# Mutations at the interface of a nanobody and a DUF5110 protein

The target was a DUF5110 domain-containing protein from Bacteroidota.

Target sequence: MNEISLYAFPDKKESSFDFYEDDGTSLEYRKGSYSVSHITLKAIDDESILEIGGANGEFKGKIANRQWNIIMHVENKPVSVRCNEKLIPDEKYFWDESRKELTISGIIAPAIVKVKR

Starting nanobody, numbered sequentially along the chain: QVQLQESGGGLVQAGGSLRLSCAASGSTSSIYSDGWYRQAPGKQRELVAHSSDGGLLIYADSVKGRFTISRDNAKNTVYLQMNSLKPEDTAVYYCNAYFRDDDDERVEYWGQGTQVTVSS

Folding the sequences together gives this model.
Amino acid sequence: MNEISLYAFPDKKESSFDFYEDDGTSLEYRKGSYSVSHITLKAIDDESILEIGGANGEFKGKIANRQWNIIMHVENKPVSVRCNEKLIPDEKYFWDESRKELTISGIIAPAIVKVKR
Amino acid sequence: QVQLQESGGGLVQAGGSLRLSCAASGSTSSIYSDGWYRQAPGKQRELVAHSSDGGLLIYADSVKGRFTISRDNAKNTVYLQMNSLKPEDTAVYYCNAYFRDDDDERVEYWGQGTQVTVSS
Repeated sequence: MNEISLYAFPDKKESSFDFYEDDGTSLEYRKGSYSVSHITLKAIDDESILEIGGANGEFKGKIANRQWNIIMHVENKPVSVRCNEKLIPDEKYFWDESRKELTISGIIAPAIVKVKR
Repeated sequence: QVQLQESGGGLVQAGGSLRLSCAASGSTSSIYSDGWYRQAPGKQRELVAHSSDGGLLIYADSVKGRFTISRDNAKNTVYLQMNSLKPEDTAVYYCNAYFRDDDDERVEYWGQGTQVTVSS
């Protein structure tokens, strides 16, 4: 099972990243055998917003329903966490006060995760 | 033309540490995104770590807490610090780096790979 940990450090300046995957053969990516997921992170007003786009593209061995484990660094315990407009219950995420870390596990793309401060 | 060259691989005992380096040459603007992948014999290439401009860092769960990716833009060099190495970390490690050309288009380069072998 391939899980990926994403460490997010929200800032007013937007951050973005194209997450690339392929099957590890040098010739197949030249023929469009790869996928790209667009990921963005931004802090606006009282929210930190992480978007994990769907994996666009196909290749042999592509993981369906990859799980994203999000570790977001924020100053205070979040007031609320939403994913795709739905409130994530408090028992479904973990706040570590000593590390200032919010952990949200098992996110499946595409996802828009909003963390209210 | 940009070339990426990995170094720092080798043989190490389980529990040990290695630091991989990936030097970019060939005069480009700047690395804006970089990563490390690995491939063990008979397996698919998998993401190990990736870093983008700003506040996004990505690690495979199998290496989180043990590996740290970093970049020195003055030297145009990407690093992977690998601690608490395990036999299952044995693989060829490849760096990749993303640059933007004069048209602000994404250009991706890959290194040739460096072998890491972790003995029990």

Every structure and binding outcome here came from prediction, not measurement.

## CDR2 and the target's strands

In the first step, the L56K/Y59F variant was predicted to lose much of its affinity for the target. Binder Leu56 had lain against target Leu6, Ala8, Ser15, Ser16, Ile39 and Leu41, while binder Tyr59 made a backbone hydrogen bond with target Ser5 and rested on target Tyr7. The variant could not be placed reliably. A charge in the leucine's largely nonpolar pocket was a plausible cause, although the mutations were not separated. The starting design remained the parent, the design on which the next step was built.

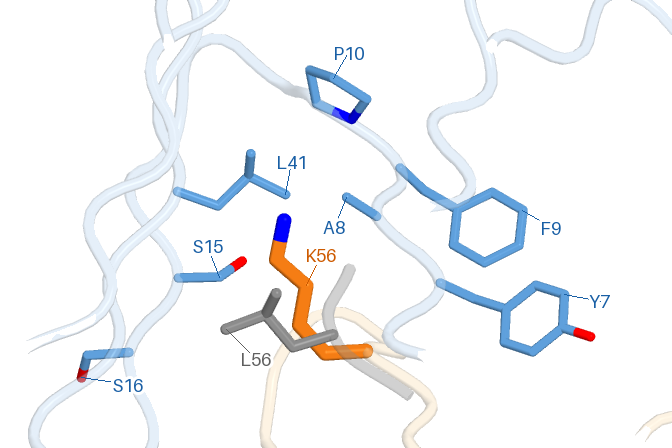
L56K laid onto the parent's pose near target Ala8, Ser15, Ser16 and Leu41, with the old side chain gray, the new one orange and target residues blue. Here and below, any dashes link polar atoms that lie close in one sampled model; the text follows the consensus of the predictions, so the two can differ.

G55E with R106A was expected to leave the binder less able to bind, and was not kept. Binder Glu55 retained the backbone hydrogen bond with target Phe9 but brought a negative charge close to target Asp11. In CDR3, Ala106 gave up the arginine's salt bridge with target Asp18. Either electrostatic change could have contributed.

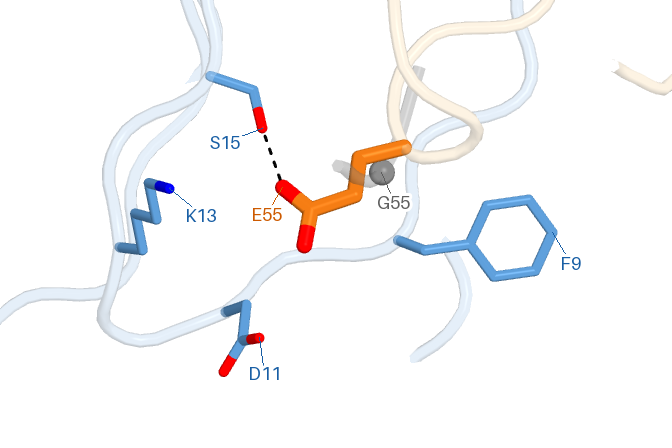
G55E beside target Phe9, Asp11, Lys13 and Ser15.

Following G54D and L57G, predicted binding was far weaker, and no dependable pose emerged. Binder Gly54 had only grazed target Ser15, whereas binder Leu57 had paired its backbone with target Tyr7 and leaned on target Phe9. A flexible glycine may have loosened this pairing, though the added aspartate could also have been responsible.

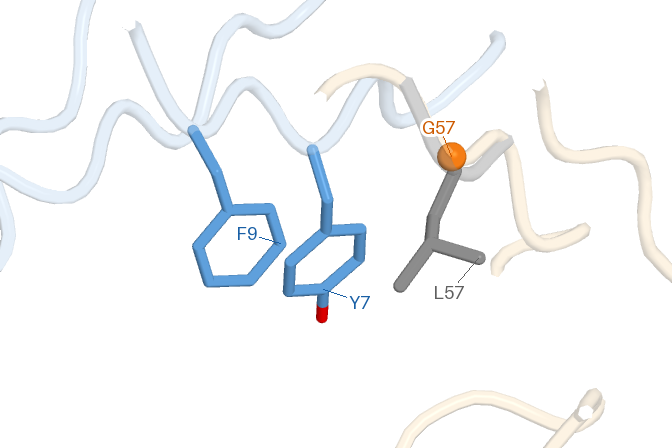
L57G beside target Tyr7 and Phe9.

For I58Y, the prediction was much poorer binding. Binder Ile58 had occupied a hydrophobic patch formed by target Ile4, Leu6, Phe17 and Trp68, and the variant had no reliable placement. The larger, hydroxyl-bearing ring probably did not fit there. The parent was unchanged.

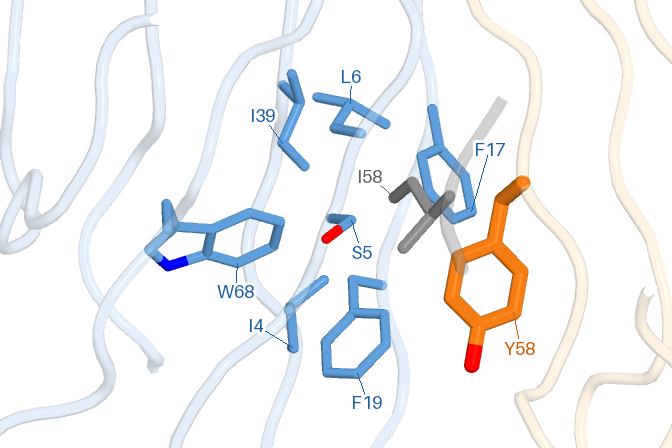
I58Y among target Ile4, Leu6, Phe17 and Trp68.

## CDR3 near target Asp18, and the CDR2 backbone

The Y98Q/E108R variant was predicted to gain affinity and became the parent. Binder Tyr98 and Glu108 had both made only marginal contact with target Tyr20. The new Gln98 hydrogen-bonded to target Asp18, and the new Arg108 lay against target Tyr20. An amide donor and a switch from negative to positive charge plausibly suited this acidic, aromatic surface, but their shares of the gain were unresolved.

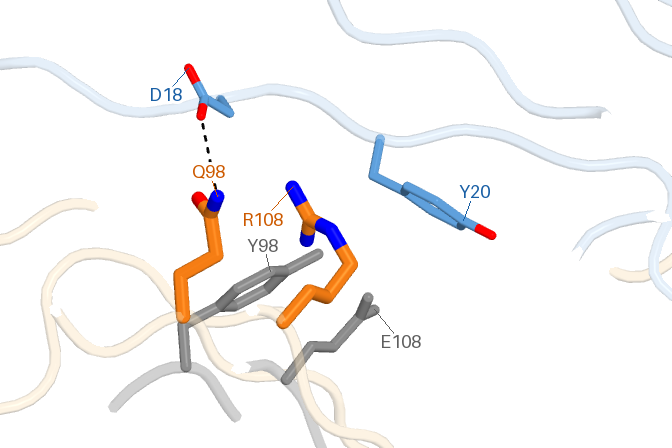
E108R and Y98Q beside target Asp18 and Tyr20.

L57V with R106N was computed to reduce the binder's ability to bind, and was dropped. Binder Val57 preserved the backbone bond with target Tyr7. Binder Asn106 formed a hydrogen bond to target Tyr34 in place of the salt bridge with target Asp18, possibly a poor exchange, although the valine could not be excluded as a cause.

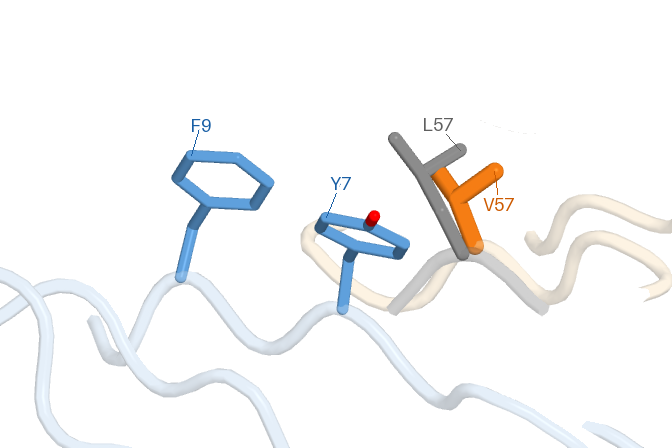
L57V next to target Tyr7 and Phe9.

After R106T alone, the binder was predicted to bind more weakly. Binder Thr106 made no lasting target contact, so the salt bridge with target Asp18 disappeared. This step isolated the position and suggested that the long, positive side chain was useful in this parent, which retained it.

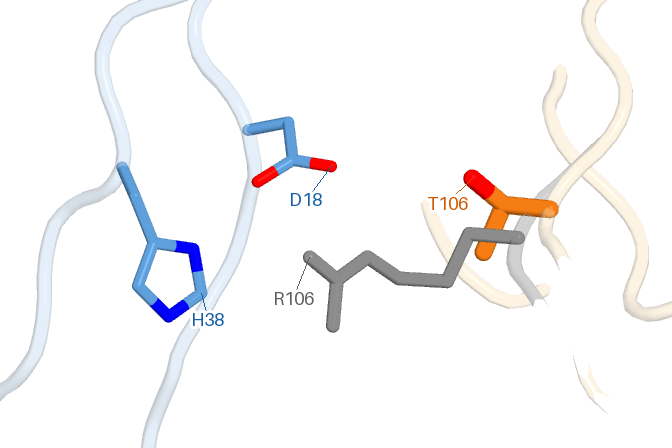
R106T near target Asp18 and His38.

## The CDR2 turn and neighbouring contacts

With G55V, the modelled result was worse binding. Binder Val55 kept the backbone bond with target Phe9 but lost the glycine's backbone bond to target Ser15. A side chain branched so near the backbone may have strained the turn, and glycine was retained.

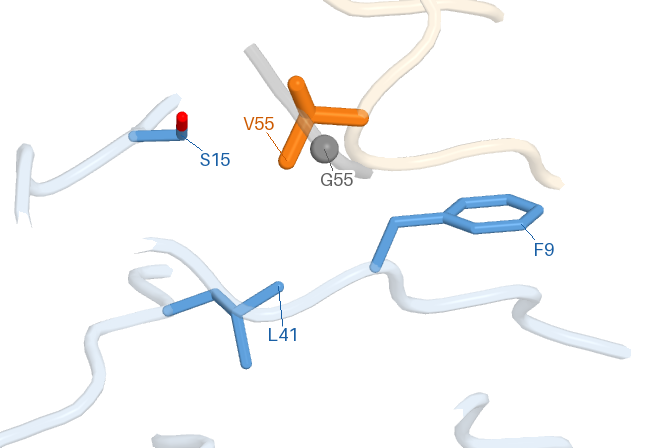
G55V beside target Phe9, Ser15 and Leu41.

The S52G/Q98N variant was predicted to lose affinity and was set aside. Binder Gly52 gave up most of the serine's contact with target Phe17, while neighbouring binder Asp53 gained a backbone bond with target Ser16. Binder Asn98, a methylene shorter than glutamine, no longer bonded to target Asp18. That lost reach may have outweighed any benefit in CDR2.

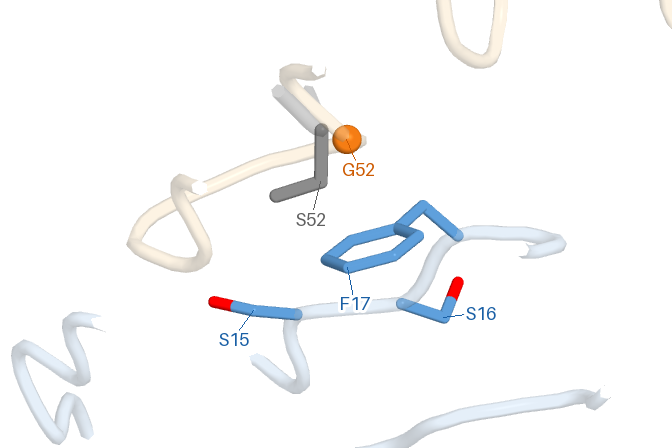
S52G alongside target Ser15, Ser16 and Phe17.

G55L with I58V was expected to leave the binder about as able to bind as before, so the parent stood. Binder Leu55 lost the backbone bond to target Ser15 but laid its side chain against target Phe9, Asp11 and Ser15. Binder Val58 stayed in the hydrophobic patch, though it no longer touched target Phe19. Gains and losses may have cancelled.

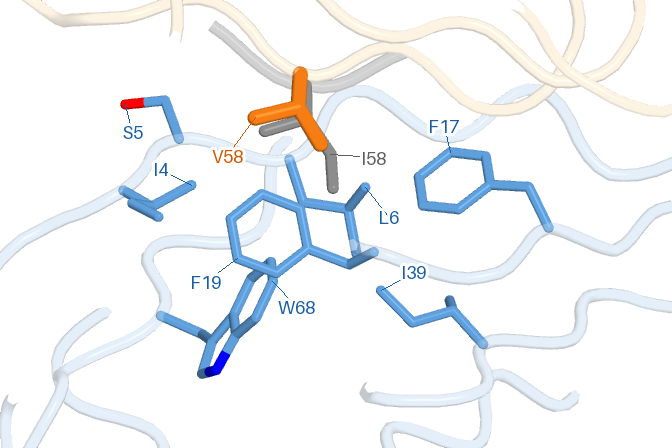
I58V among target Ile4, Leu6, Phe17, Phe19 and Trp68.

Following Y59E, predicted binding was stronger, and the mutation was carried forward. Binder Glu59 still rested on target Tyr7 and now also hydrogen-bonded to it, while the backbone bond with target Ser5 was lost. Binder Leu57 gained contact with the same tyrosine. A carboxylate is a good acceptor for a tyrosine hydroxyl, which may explain the improvement despite the loss of some framework contacts.

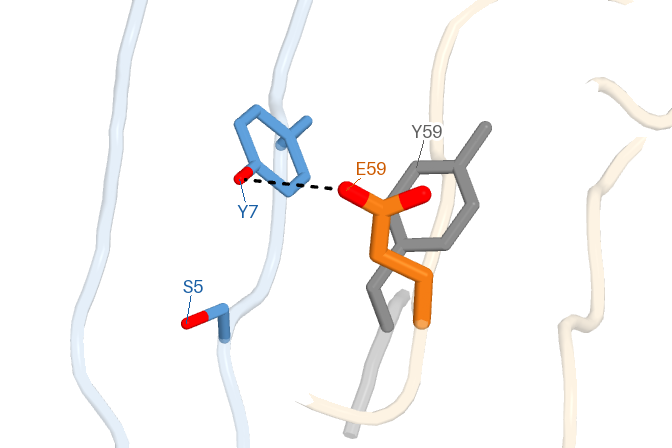
Y59E next to target Ser5 and Tyr7.

## The surface around target Ser16 and Phe17

For Y32I with S52D, computed binding was about the same, and neither mutation was adopted. In CDR1, Tyr32 had hydrogen-bonded to target Ser16 and touched target Phe17, whereas Ile32 made no persistent contact. Binder Asp52 lay against target Phe17 as the serine had. The contacts did not explain why losing the tyrosine was tolerated.

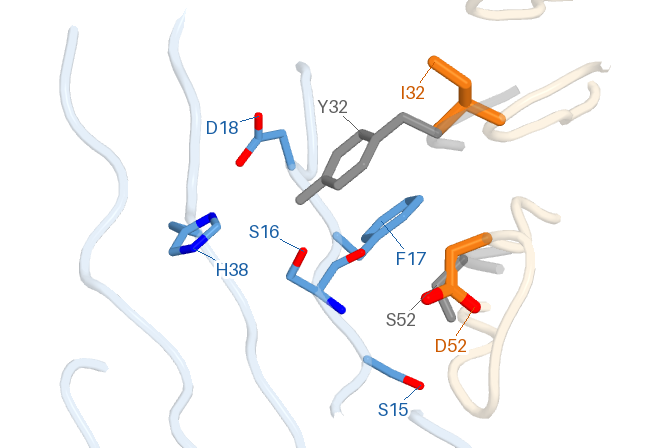
S52D and Y32I near target Ser15, Ser16, Phe17 and Asp18.

The S52G/I58V variant was predicted to gain affinity and became the parent. Binder Gly52 only brushed target Ser16 and Phe17, but binder Asp53 again formed a backbone bond with target Ser16. Binder Val58 kept contact with target Ile4, Leu6, Phe17 and Phe19 while losing Trp68. The smaller residues may have let CDR2 settle closer to the target strand. Each had appeared in another pair without a gain, so neither could be credited alone.

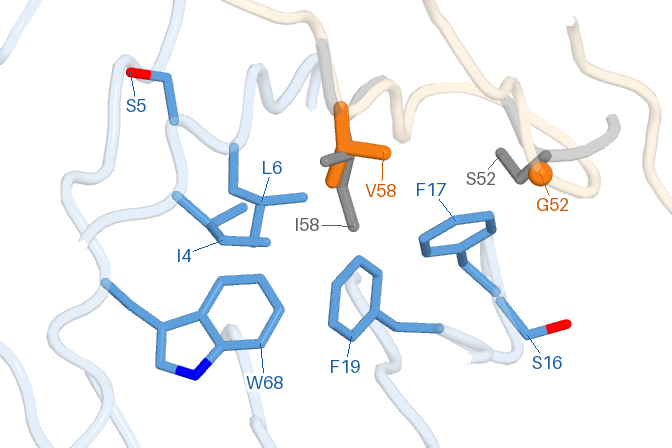
I58V and S52G with target Ile4, Leu6, Ser16, Phe17 and Phe19.

Y32Q was expected to leave the binder far less able to bind, and was rejected. Binder Gln32 reproduced neither the tyrosine's hydrogen bond nor its packing with target Ser16. Isoleucine had been tolerated here alongside S52D, so the tyrosine may have mattered more once binder position 52 was glycine, although the contacts did not establish this.

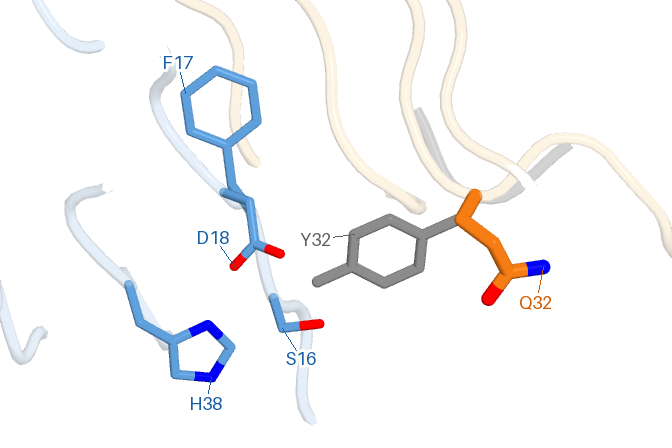
Y32Q near target Ser16, Phe17, Asp18 and His38.

Following H50L and R106I, the binder was predicted to bind about as strongly as before, and the parent was retained. Binder Leu50 took over the histidine's contact with target Phe17, while binder Ile106 lost the salt bridge and scarcely reached target Asp18. New packing by binder Tyr32 and Ser33 on target Phe17 may have compensated. The salt bridge thus appeared dispensable in this combination.

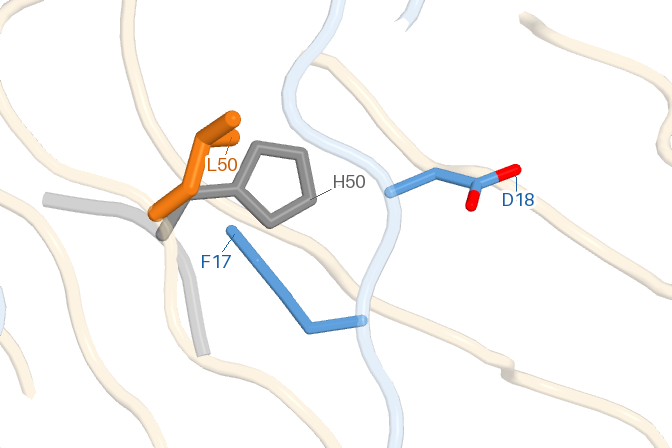
H50L beside target Phe17 and Asp18.

## CDR2 at target Phe9 and the Leu41 pocket

For G55D, the prediction was poorer binding, and glycine stayed. Binder Asp55 preserved the backbone bonds with target Phe9 and Ser15 and added packing on that phenylalanine, but its carboxylate sat near target Asp11. Charge repulsion was a likely cost, consistent with the earlier glutamate variant.

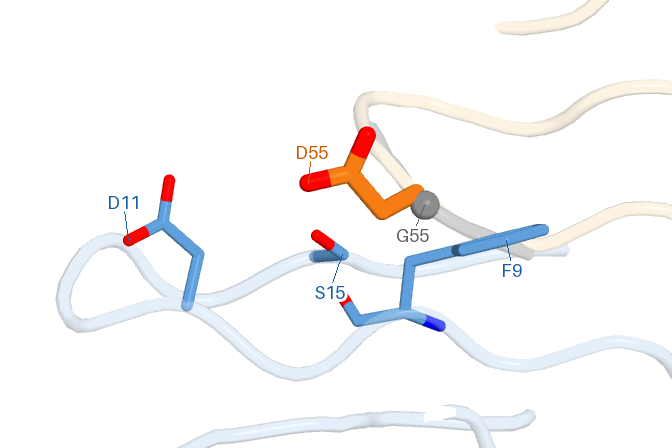
G55D beside target Phe9, Asp11 and Ser15.

The G55F/L56T variant was predicted to suffer a large loss of affinity and was discarded. The pose shifted, with binder Phe55 lying against target Ile39, Thr40, Leu41 and other residues that binder Leu56 had contacted. Binder Thr56 instead paired its backbone with target Tyr7. The loop appeared to have slipped out of register, so a hydrophobic residue in the pocket was apparently not sufficient.

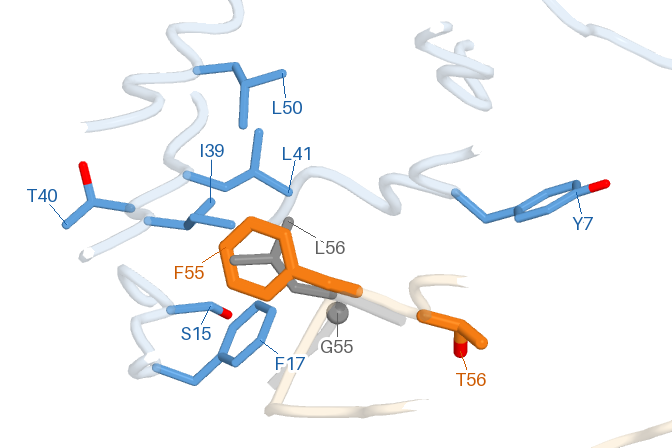
G55F and L56T with target Tyr7, Phe17, Ile39, Leu41 and Leu50.

G52P with L57Q was computed to leave the binder much less able to bind, and the parent again stood. Binder Pro52 lost the glycine's light contact with target Ser16 and Phe17, and binder Tyr32 no longer rested on that serine. Binder Gln57 kept the backbone bond with target Tyr7. Proline may have distorted the loop, though its effect was not separated from that of the polar glutamine.

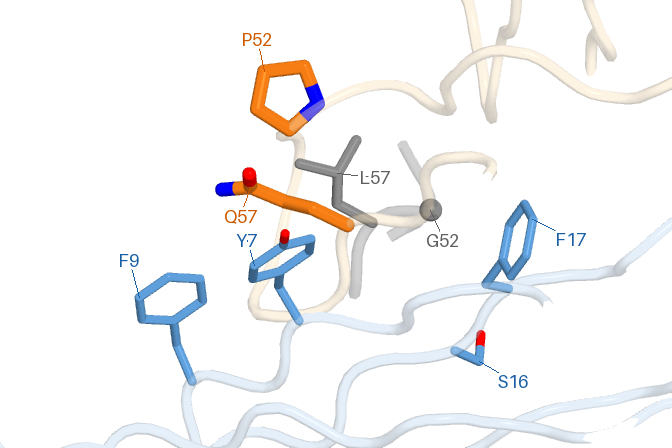
L57Q and G52P near target Tyr7, Phe9, Ser16 and Phe17.

Following G54I and V58N, modelled binding was far weaker, and neither mutation was kept. The binder moved, and its Ile54 entered the pocket lined by target Leu6, Ile39 and Leu41, whereas the glycine had merely skimmed target Ser15. Binder Asn58 left the hydrophobic patch for target Met1. A competing hydrophobic group and the loss of a nonpolar anchor probably displaced the loop together.

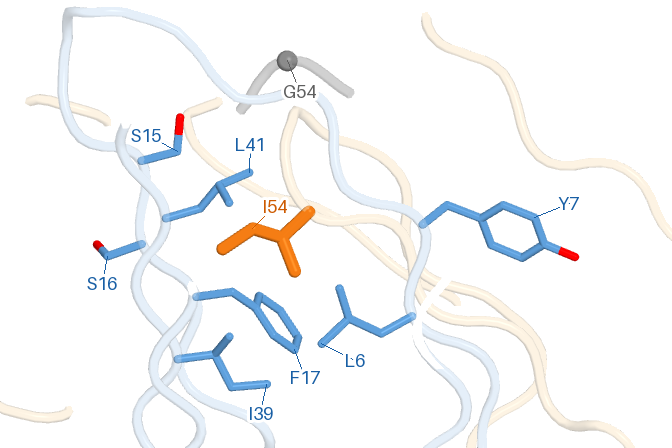
G54I near target Leu6, Ser15, Phe17, Ile39 and Leu41, with the parent laid onto the new pose.

## The interface as a whole

The best design carried S52G, I58V, Y59E, Y98Q and E108R. It was predicted to bind far better than the starting nanobody, with a confidently modelled interface.

Final sequence: QVQLQESGGGLVQAGGSLRLSCAASGSTSSIYSDGWYRQAPGKQRELVAHSGDGGLLVEADSVKGRFTISRDNAKNTVYLQMNSLKPEDTAVYYCNAQFRDDDDERVRYWGQGTQVTVSS

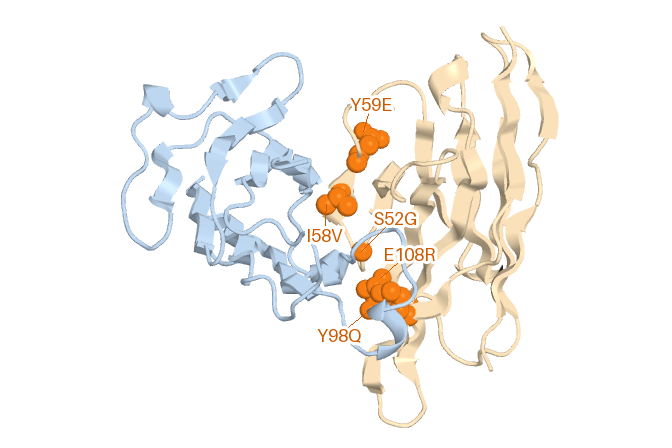
The final complex, with the target pale blue, the binder pale orange and side chains that differ from the start shown as orange spheres.

The predictions favoured a CDR2 whose backbone bonded to target Tyr7, Phe9, Ser15 and Ser16, anchored by aliphatic side chains. Binder Leu56 filled the pocket at target Leu6, Ile39 and Leu41, and valine or isoleucine at binder position 58 covered the patch at target Ile4 and Phe17. Around these anchors, the preferred binder residues were glycine at 54 and 55, glycine at 52 when paired with Val58, leucine at 57, and glutamate at 59 beside target Tyr7.

Outside CDR2, the predictions favoured binder Tyr32 against target Ser16, long hydrogen-bond donors at binder Gln98 and Arg106 for target Asp18, and binder Arg108 against target Tyr20. Framework residues, including Arg45 and Trp110, extended the interface but were never varied. The predictions argued against acidic residues or valine at binder position 55, tyrosine at 58, and isolated swaps of binder Tyr32 or Arg106 for smaller polar residues. On the less direct evidence of paired mutations, they also disfavoured polar residues at the binder's anchors 56 and 58, proline at 52, glycine at 57, and hydrophobic additions to the turn that competed with binder Leu56 for its pocket.